# Minibinder variants against the HIN-200 domain of AIM2

The target was the HIN-200 domain of human interferon-inducible protein AIM2.

Target sequence: MVAQQESIREGFQKRCLPVMVLKAKKPFTFETQEGKQEMFHATVATEKEFFFVKVFNTLLKDKFIPKRIIIIARYYRHSGFLEVNSASRVLDAESDQKVNVPLNIIRKAGETPKINTLQTQPLGTIVNGLFVVQKVTEKKKNILFDLSDNTGKMEVLGVRNEDTMKCKEGDKVRLTFFTLSKNGEKLQLTSGVHSTIKVI

Starting binder sequence: QSVADMDEEEKEEARLMVSVYMDVKAQLGGSLAASQASPKLTDSDKELAKWLEEAAVELDAMQ

The predicted pose of the binder on its target:
């Protein structure tokens, strides 16, 4: 039994976590060795912090409604996100349950980080945001986007697919669950199997 | 930033912030001035409040 702590360690969490839902995105499929599976991305917050969330049970989409208070039990804490899976329990909170999320937490949860800020973050940091594409380079196995804002430049290494191949200079790309990395001195974001990219 | 320039995800985030702000405002007596004076809102929240008042009008007009 995990006792209540001043900080939450990584791994399986048995204790309930009351949160406000900040965001829940449309479900999508991804490939595994066992075939196609479904998930959706969400963002939730306590009164002290927000969490990016991977939800591997799409039946829970009806629980993840923005502004709603829910209680999450039996979930995993990873570096940078929470995992809600088929073993998890998600309940509507009682009417007297309050989670008073400060406005600055909501704003920060949805904010696109400035590129110069990313240069000071640990490798492996989860990056979500909307970025302007300055250059597209098609490669044999992947596609490279050069992104910029008024504070810097960075690269995004993504997969070649129908959506990313349509992207052109001047378009915006919404990145979700990308991972911060570096190639030498160059700041780079890389996609994984749970990452999504949408050209705006 | 103007609401008209936002994509749909940005608008949904703005709607949430407006909704949460209006709950806080109501608890504080229902005025922007009371919200600006309150120790329950940070300085950053108070600066945001002015924008959220305007955004609420614009977002409501889009429905």
């Amino acid at each position: 039994m995990v006792a209540q702590q001043e900080s939450i360690r990584e791994g399986f969490q048995k204790r309930c976590l009351p949160v406000m839902v900040l965001k829940a995105k449309k479900p999508f499929t991804f490939e595994t060795q066992e075939g196609k599976q479904e998930m959706f991305h969400a963002t939730v917050a306590t009164e002290k912090e927000f969490f990016f969330v991977k939800v591997f049970n799409t039946l829970l989409k009806d629980k993840f409604i923005p502004k709603r208070i829910i209680i999450i039990a039996r979930y995993y804490r990873h570096s940078g996100f929470l995992e809600v899976n088929s073993a998890s329990r998600v309940l509507d909170a009682e009417s007297d349950q309050k989670v008073n999320v400060p406005l600055n937490i909501i704003r920060k949860a949805g904010e696109t980080p400035k590129i110069n800020t990313l240069q000071t973050q640990p490798l492996g940091t989860i990056v979500n945001g909307l970025f302007v594409v300055q250059k597209v380079t098609e490669k044999k196995k992947n596609i490279l986007f050069d992104l910029s804002d008024n504070t810097g430049k960075m690269e995004v290494l993504g997969v070649r697919n129908e959506d990313t191949m349509k992207c052109k200079e001047g378009d915006k790309v919404r990145l979700t669950f990308f991972t911060l990395s570096k190639n030498g001195e160059k700041l780079q974001l890389t996609s994984g199997v749970h990452s999504t990219i949408k050209v705006i | 930033q103007s609401v008209a320039d936002m994509d749909e995800e940005e608008k949904e985030e703005a709607r949430l912030m407006v909704s949460v702000y209006m709950d806080v405002k109501a608890q504080l007596g229902g005025s922007l001035a009371a919200s600006q004076a309150s120790p329950k809102l940070t300085d950053s929240d108070k600066e945001l409040a002015k924008w959220l008042e305007e955004a609420a009008v614009e977002l409501d007009a889009m429905q």

Every structure and binding outcome described here was predicted by computation rather than measured.

## Asp45→Glu

Asp45, in the binder's third helix, only grazed target Asn104. Lengthening it to glutamate left the ranking about the same. Glu45 found no lasting contact with the target, which probably explains the lack of effect, and the starting design remained the running best.

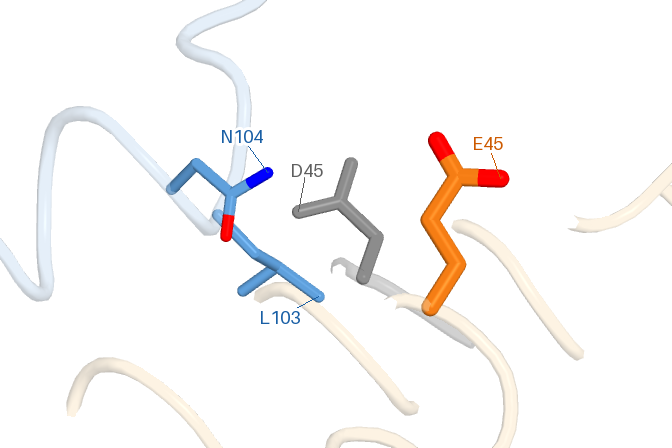
Asp45→Glu near target Leu103 and Asn104, with the old side chain in gray, the new one in orange and target residues in blue. Dashes in these pictures mark polar contacts in a single prediction; the text follows the consensus of the predictions, so the two can differ.

## Leu16→Ile/Val20→Gln/Tyr21→Met

These edits lay along the binder's first helix. Leu16 had rested against target Leu22, Lys67 and Ile106, Val20 against target Met20, Lys67, Leu103 and Ile106, and Tyr21 against target Leu103.

Predicted affinity fell sharply, and the candidate was dropped. It could not be placed reliably on the target, so its contacts are unknown. A polar glutamine amid largely nonpolar groups may have been costly, but no single edit can be blamed.

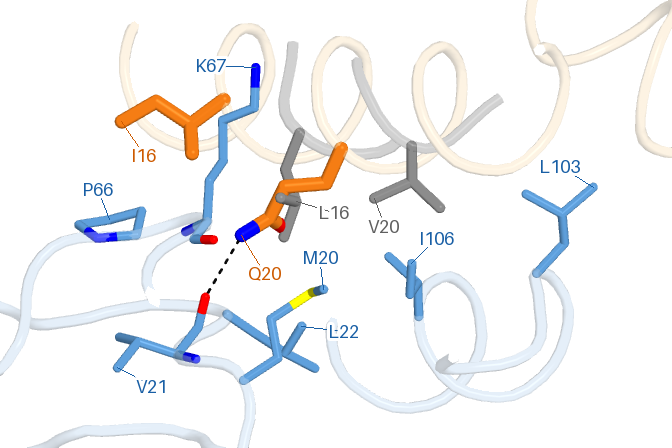
Val20→Gln and Leu16→Ile among target residues including Met20, Leu22, Lys67, Leu103 and Ile106.

## Glu13→Tyr

Glu13, in the binder's first helix, formed a salt bridge with target Lys23 and touched target Gly110. The tyrosine candidate ranked better and became the running best.

Tyr13 lay against target Leu22, Lys23, Ile106 and Gly110 and hydrogen-bonded to the backbone of the last two. A ring covering nonpolar surface, tipped with a hydroxyl able to reach the main chain, apparently outweighed the lost salt bridge.

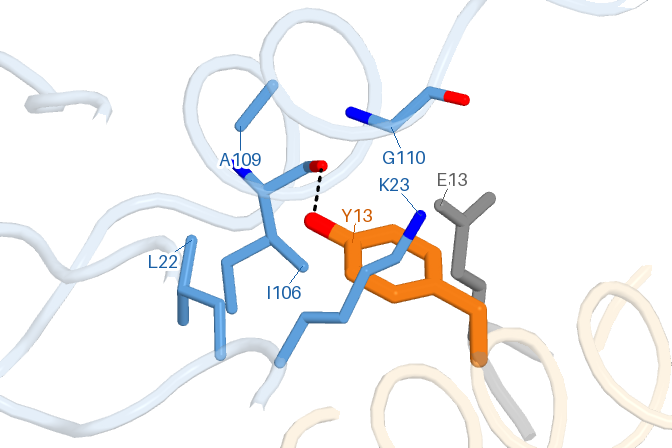
Glu13→Tyr with target Leu22, Lys23, Ile106, Ala109 and Gly110.

## Asp7→Tyr/Glu10→Phe/Leu48→Asp

Asp7, in a binder loop, paired with target Arg174, while Glu10 in the first helix brushed target Leu130 and Arg174. Leu48 in the third helix leaned on target Leu103 and Arg107.

This candidate ranked far worse and was set aside, with no dependable bound structure to inspect. Removing a salt bridge and putting a charge beside a target leucine are both plausible causes, although the edits were not tested separately.

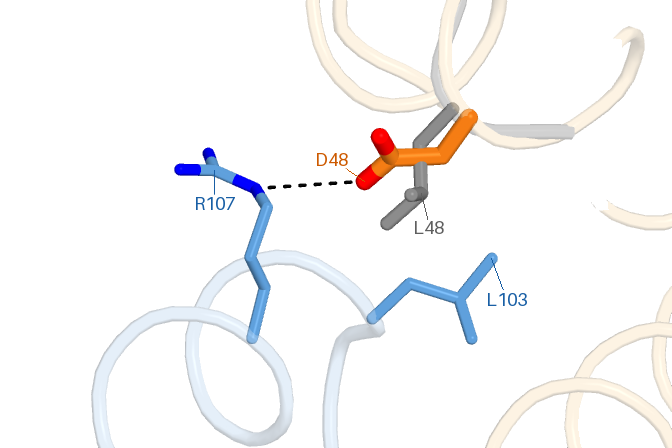
Leu48→Asp beside target Leu103 and Arg107.

## Glu9→Trp

From the binder's first helix, Glu9 made salt bridges with target Lys23, Lys25 and Arg174. With tryptophan there, predicted affinity hardly moved, and the edit was not kept.

Trp9 contacted target Lys23, Gly110 and Arg174, and binder Glu12 took up a salt bridge with target Lys23. The new packing and the substitute ion pair may have roughly repaid what was lost.

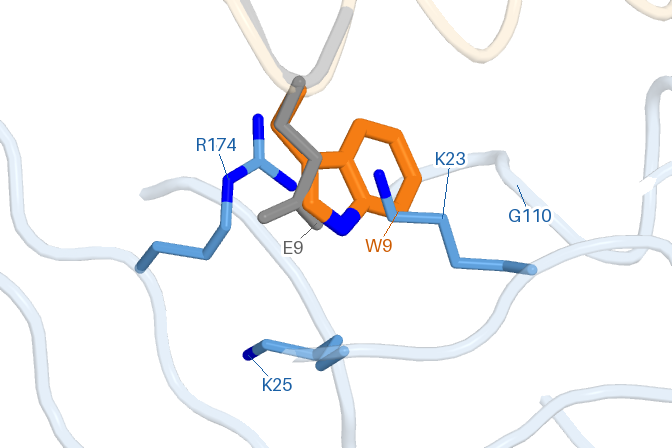
Glu9→Trp with target Lys23, Lys25, Gly110 and Arg174.

## Asp45→Glu alongside Tyr13

Binder Asp45, still only skimming target Asn104, was again changed to glutamate, now in the design carrying Tyr13. The candidate was predicted to bind slightly more tightly and became the running best.

Glu45 settled against target Leu103 and Asn104 and hydrogen-bonded to their backbone, while binder Thr42 and Ser44 gained hydrogen bonds to target Asn104. The extra methylene probably brought the carboxylate within reach of backbone amides. Since the same edit had earlier made no difference, this small benefit seemed to depend on the rest of the binder.

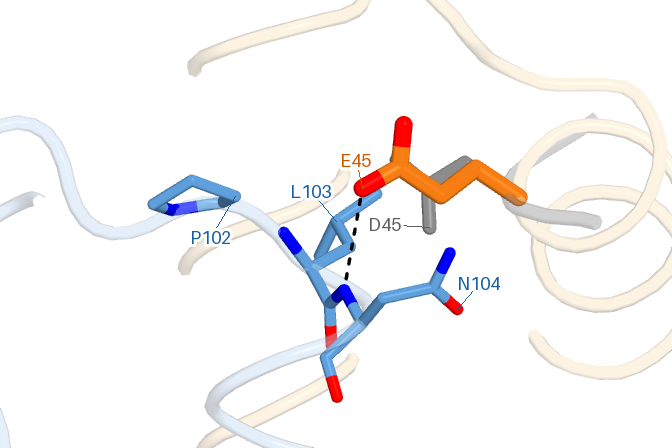
Asp45→Glu next to target Pro102, Leu103 and Asn104.

## Leu16→Phe

In the running best, binder Leu16 touched target Leu22 and Lys67. A phenylalanine in its place ranked about equally, so leucine stayed.

Phe16 kept those neighbours and also reached target Met20, Pro66 and Ile106. However, binder Tyr13 lost its hydrogen bond to target Gly110, and binder Ser19 and Val20 gave up some packing. The larger ring seemed to gain contact at its neighbours' expense.

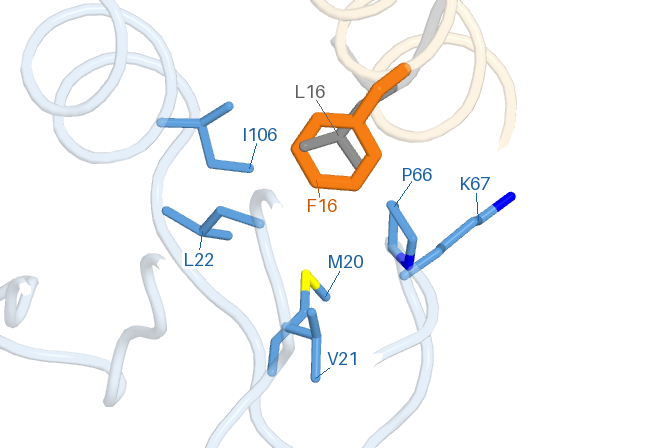
Leu16→Phe among target Met20, Val21, Leu22, Pro66, Lys67 and Ile106.

## Ser44→Asp

Ser44, in the binder's third helix, hydrogen-bonded to target Asn104. Swapping it for aspartate was expected neither to help nor to hurt, and the running best stood. Asp44 made only glancing contact with that asparagine, suggesting that the serine's bond had been worth little, as is common where water can compete.

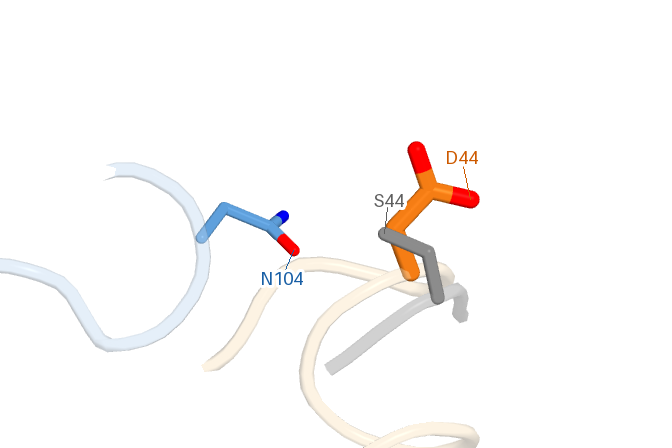
Ser44→Asp beside target Asn104.

## Val20→Ile

Binder Val20 sat among target Met20, Lys67, Leu103 and Ile106. Enlarging it to isoleucine left predicted affinity essentially level, and the edit was not adopted.

Ile20 touched the same residues, so the extra carbon apparently found little new surface. Elsewhere, binder Leu48 and Leu52 gained packing, while hydrogen bonds to target Lys67 and Asn104 were lost.

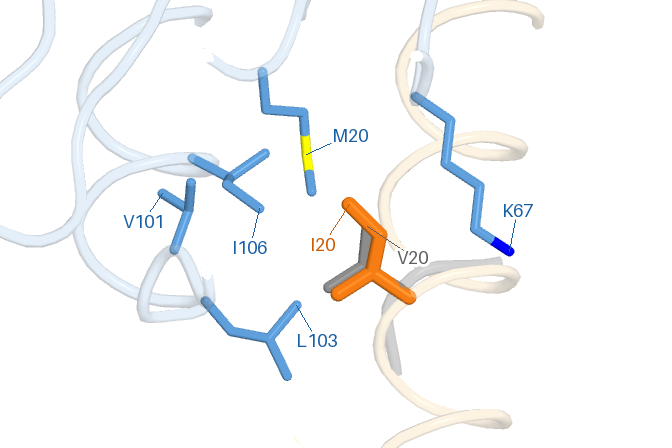
Val20→Ile with target Met20, Lys67, Val101, Leu103 and Ile106.

## Leu16→Ala

Alanine replaced binder Leu16, which had lain against target Leu22 and Lys67. The candidate was predicted to bind more weakly and was discarded.

Ala16 scarcely reached target Pro66, and binder Tyr13, Ser19 and Thr42 each lost hydrogen bonding to the target. A methyl group was probably too small to cover a patch that leucine and phenylalanine both filled.

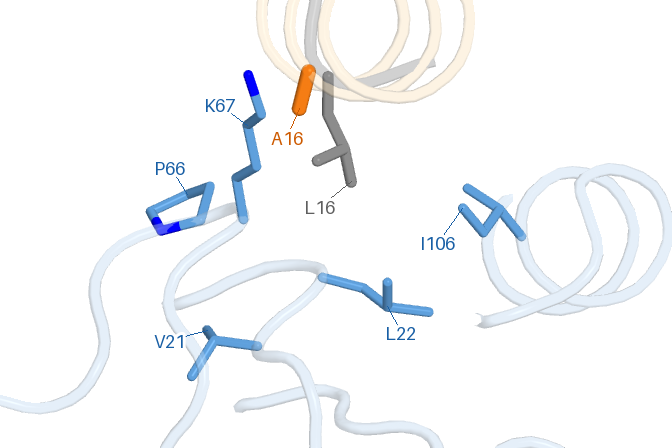
Leu16→Ala with target Val21, Leu22, Pro66, Lys67 and Ile106.

## Leu16→Phe/Gln27→Lys/Glu54→Arg

Of these binder residues, only Leu16 had steady partners, target Leu22 and Lys67. Gln27 in the first helix and Glu54 in the third had none. The combination ranked on a par with the running best and was not carried forward.

Phe16 again spread onto target Met20, Pro66 and Ile106, with the same losses among its neighbours. Binder Lys27 and Arg54 did not engage the target, which may be why the shift in charge had no evident effect.

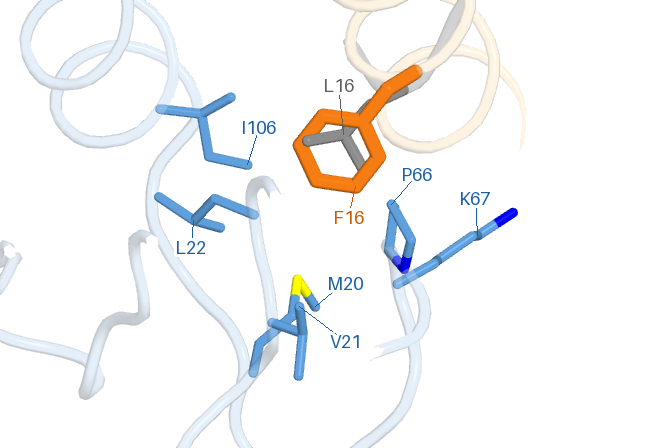
Leu16→Phe facing target residues including Met20, Leu22, Pro66, Lys67 and Ile106.

## Tyr13→Val

Binder Tyr13 spanned target Leu22, Lys23, Ile106 and Gly110, with hydrogen bonds to the target backbone. Predicted affinity fell when valine took its place, so tyrosine was retained.

Val13 touched only target Gly110. Being nonpolar was apparently insufficient here, since valine has neither the ring's reach nor a hydroxyl to offer the backbone.

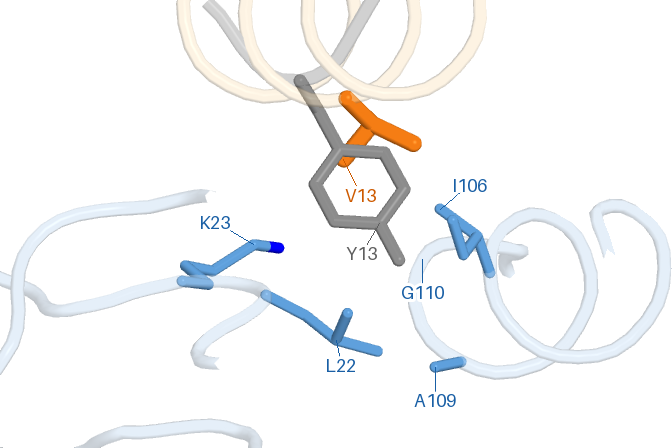
Tyr13→Val near target Leu22, Lys23, Ile106, Ala109 and Gly110.

## Leu16→Phe/Ser44→Asp/Glu54→Arg

Before these edits, binder Leu16 contacted target Leu22 and Lys67, binder Ser44 bonded to target Asn104, and binder Glu54 had no regular partner on the target. The ranking showed no real change, and the running best was kept.

Phe16 made its broader set of contacts, while Asp44 and Arg54 held none. Binder Val20 lost touch with target Met20 and Lys67, and binder Tyr13 lost its bond to target Gly110, possibly cancelling the ring's contribution.

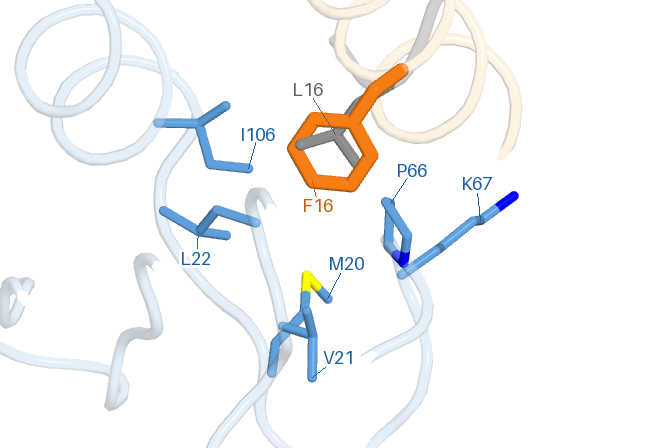
Leu16→Phe surrounded by target Met20, Val21, Leu22, Pro66, Lys67 and Ile106.

## Tyr21→Ser

Tyr21, in the binder's first helix, rested on target Leu103. The change to serine was expected to hurt and was not kept.

Ser21 still touched that leucine, but a small polar side chain probably shielded it less well than an aromatic ring. Binder Ser19 and Val20 also lost interactions with target Lys67, as did binder Thr42 with target Asn104, hinting at a wider loosening.

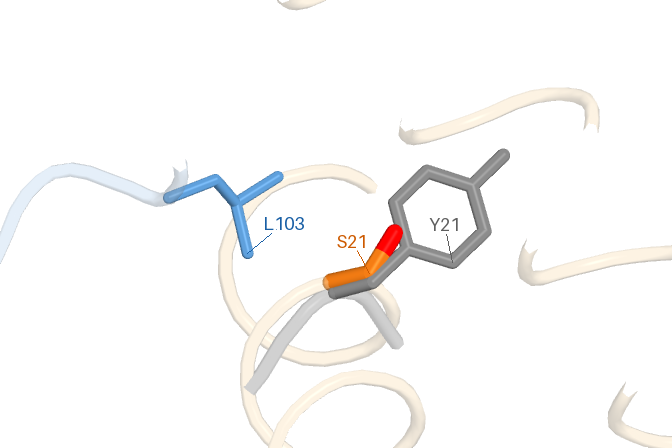
Tyr21→Ser beside target Leu103.

## Met17→Leu/Val20→Ala/Leu48→Phe

In the binder's first helix, Met17 lay against target Ile106 and Arg107, and Val20 against target Met20, Lys67, Leu103 and Ile106. Binder Leu48 met target Leu103 and Arg107. The candidate was predicted to bind about as tightly as the running best and did not replace it.

Leu17 and Phe48 kept their predecessors' partners, whereas Ala20 made only faint contact. These positions seemed to tolerate other nonpolar side chains, though a gain at one could have masked a loss at another.

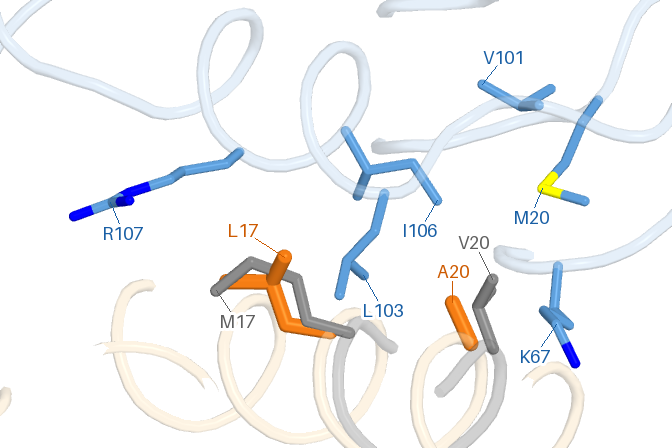
Val20→Ala and Met17→Leu with target residues including Met20, Lys67, Leu103, Ile106 and Arg107.

## Leu16→Phe/Gln27→Lys/Ser44→Asp

This candidate altered binder Leu16, which touched target Leu22 and Lys67, binder Gln27, which had no steady contact, and binder Ser44, which bonded to target Asn104. It ranked slightly better, and all three edits entered the running best.

Phe16 covered target Met20, Leu22, Pro66, Lys67 and Ile106, again at some cost to binder Tyr13 and Val20. Binder Lys27 just reached target Asn100, and binder Asp44 grazed target Asn104. Each edit had appeared in candidates that ranked no differently, so none can take the credit, and the contacts do not clearly explain the small gain.

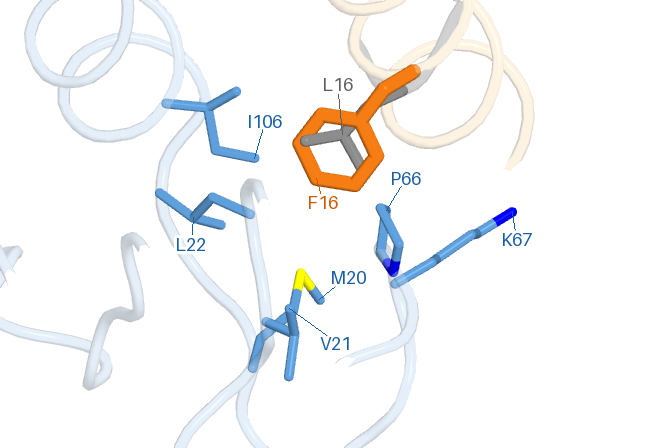
Leu16→Phe shown with target Met20, Val21, Leu22, Pro66, Lys67 and Ile106.

## Ser35→Val

Ser35, in the binder's second helix, had no sustained contact with the target. Predicted affinity rose with valine there, making this candidate the running best.

Val35 had no such contact either, so the interface does not account for the result. An effect on the packing of the binder's own helices is possible but speculative.

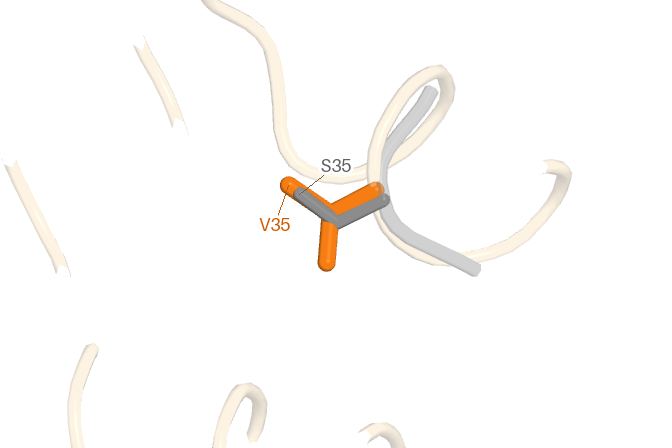
Ser35→Val, with no target residue near enough to be drawn.

## The overall best design and what the predictions favor

The best design carried Glu13→Tyr/Leu16→Phe/Gln27→Lys/Ser35→Val/Ser44→Asp/Asp45→Glu. It ranked far better than the start, and its interface was predicted with confidence.

Final binder sequence: QSVADMDEEEKEYARFMVSVYMDVKAKLGGSLAAVQASPKLTDDEKELAKWLEEAAVELDAMQ

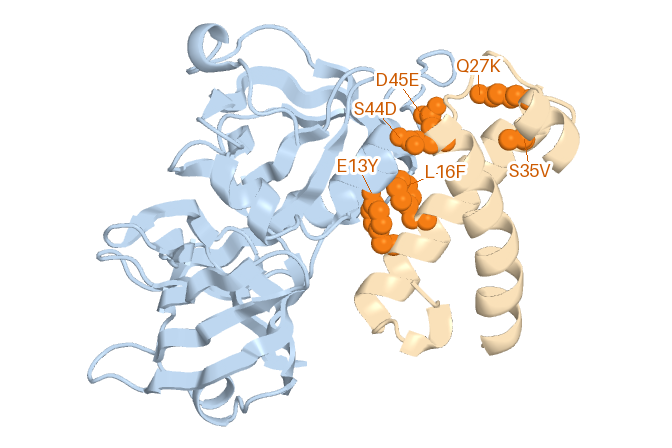
The whole final complex, with the target in pale blue, the binder in pale orange and side chains that differ from the start as orange spheres.

The predictions favor a largely nonpolar binder face laid over target Met20, Leu22, Leu103 and Ile106. On the binder, they favor tyrosine at position 13, where it both packs and bonds to the target backbone, a large hydrophobic residue such as leucine or phenylalanine at 16, and tyrosine over a small polar residue at 21. Positions 17, 20 and 48 appear more flexible about shape, provided they stay nonpolar.

Polar contacts surrounded this core in the modelled complex. Binder Asp7 and Glu9 met the basic patch of target Lys23, Lys25 and Arg174, although tryptophan served about as well at position 9. Binder Ser19 and Asp23 held target Lys67, and binder Thr42 and Glu45 engaged the target around Asn104. Glutamate at 45 is mildly favored in the presence of Tyr13, and valine is favored at 35 despite making no steady target contact.

The predictions argue against small side chains at binder positions 13, 16 and 21. Less certainly, because those edits came in groups, they also argue against a polar residue at 20 or a charged one at 48.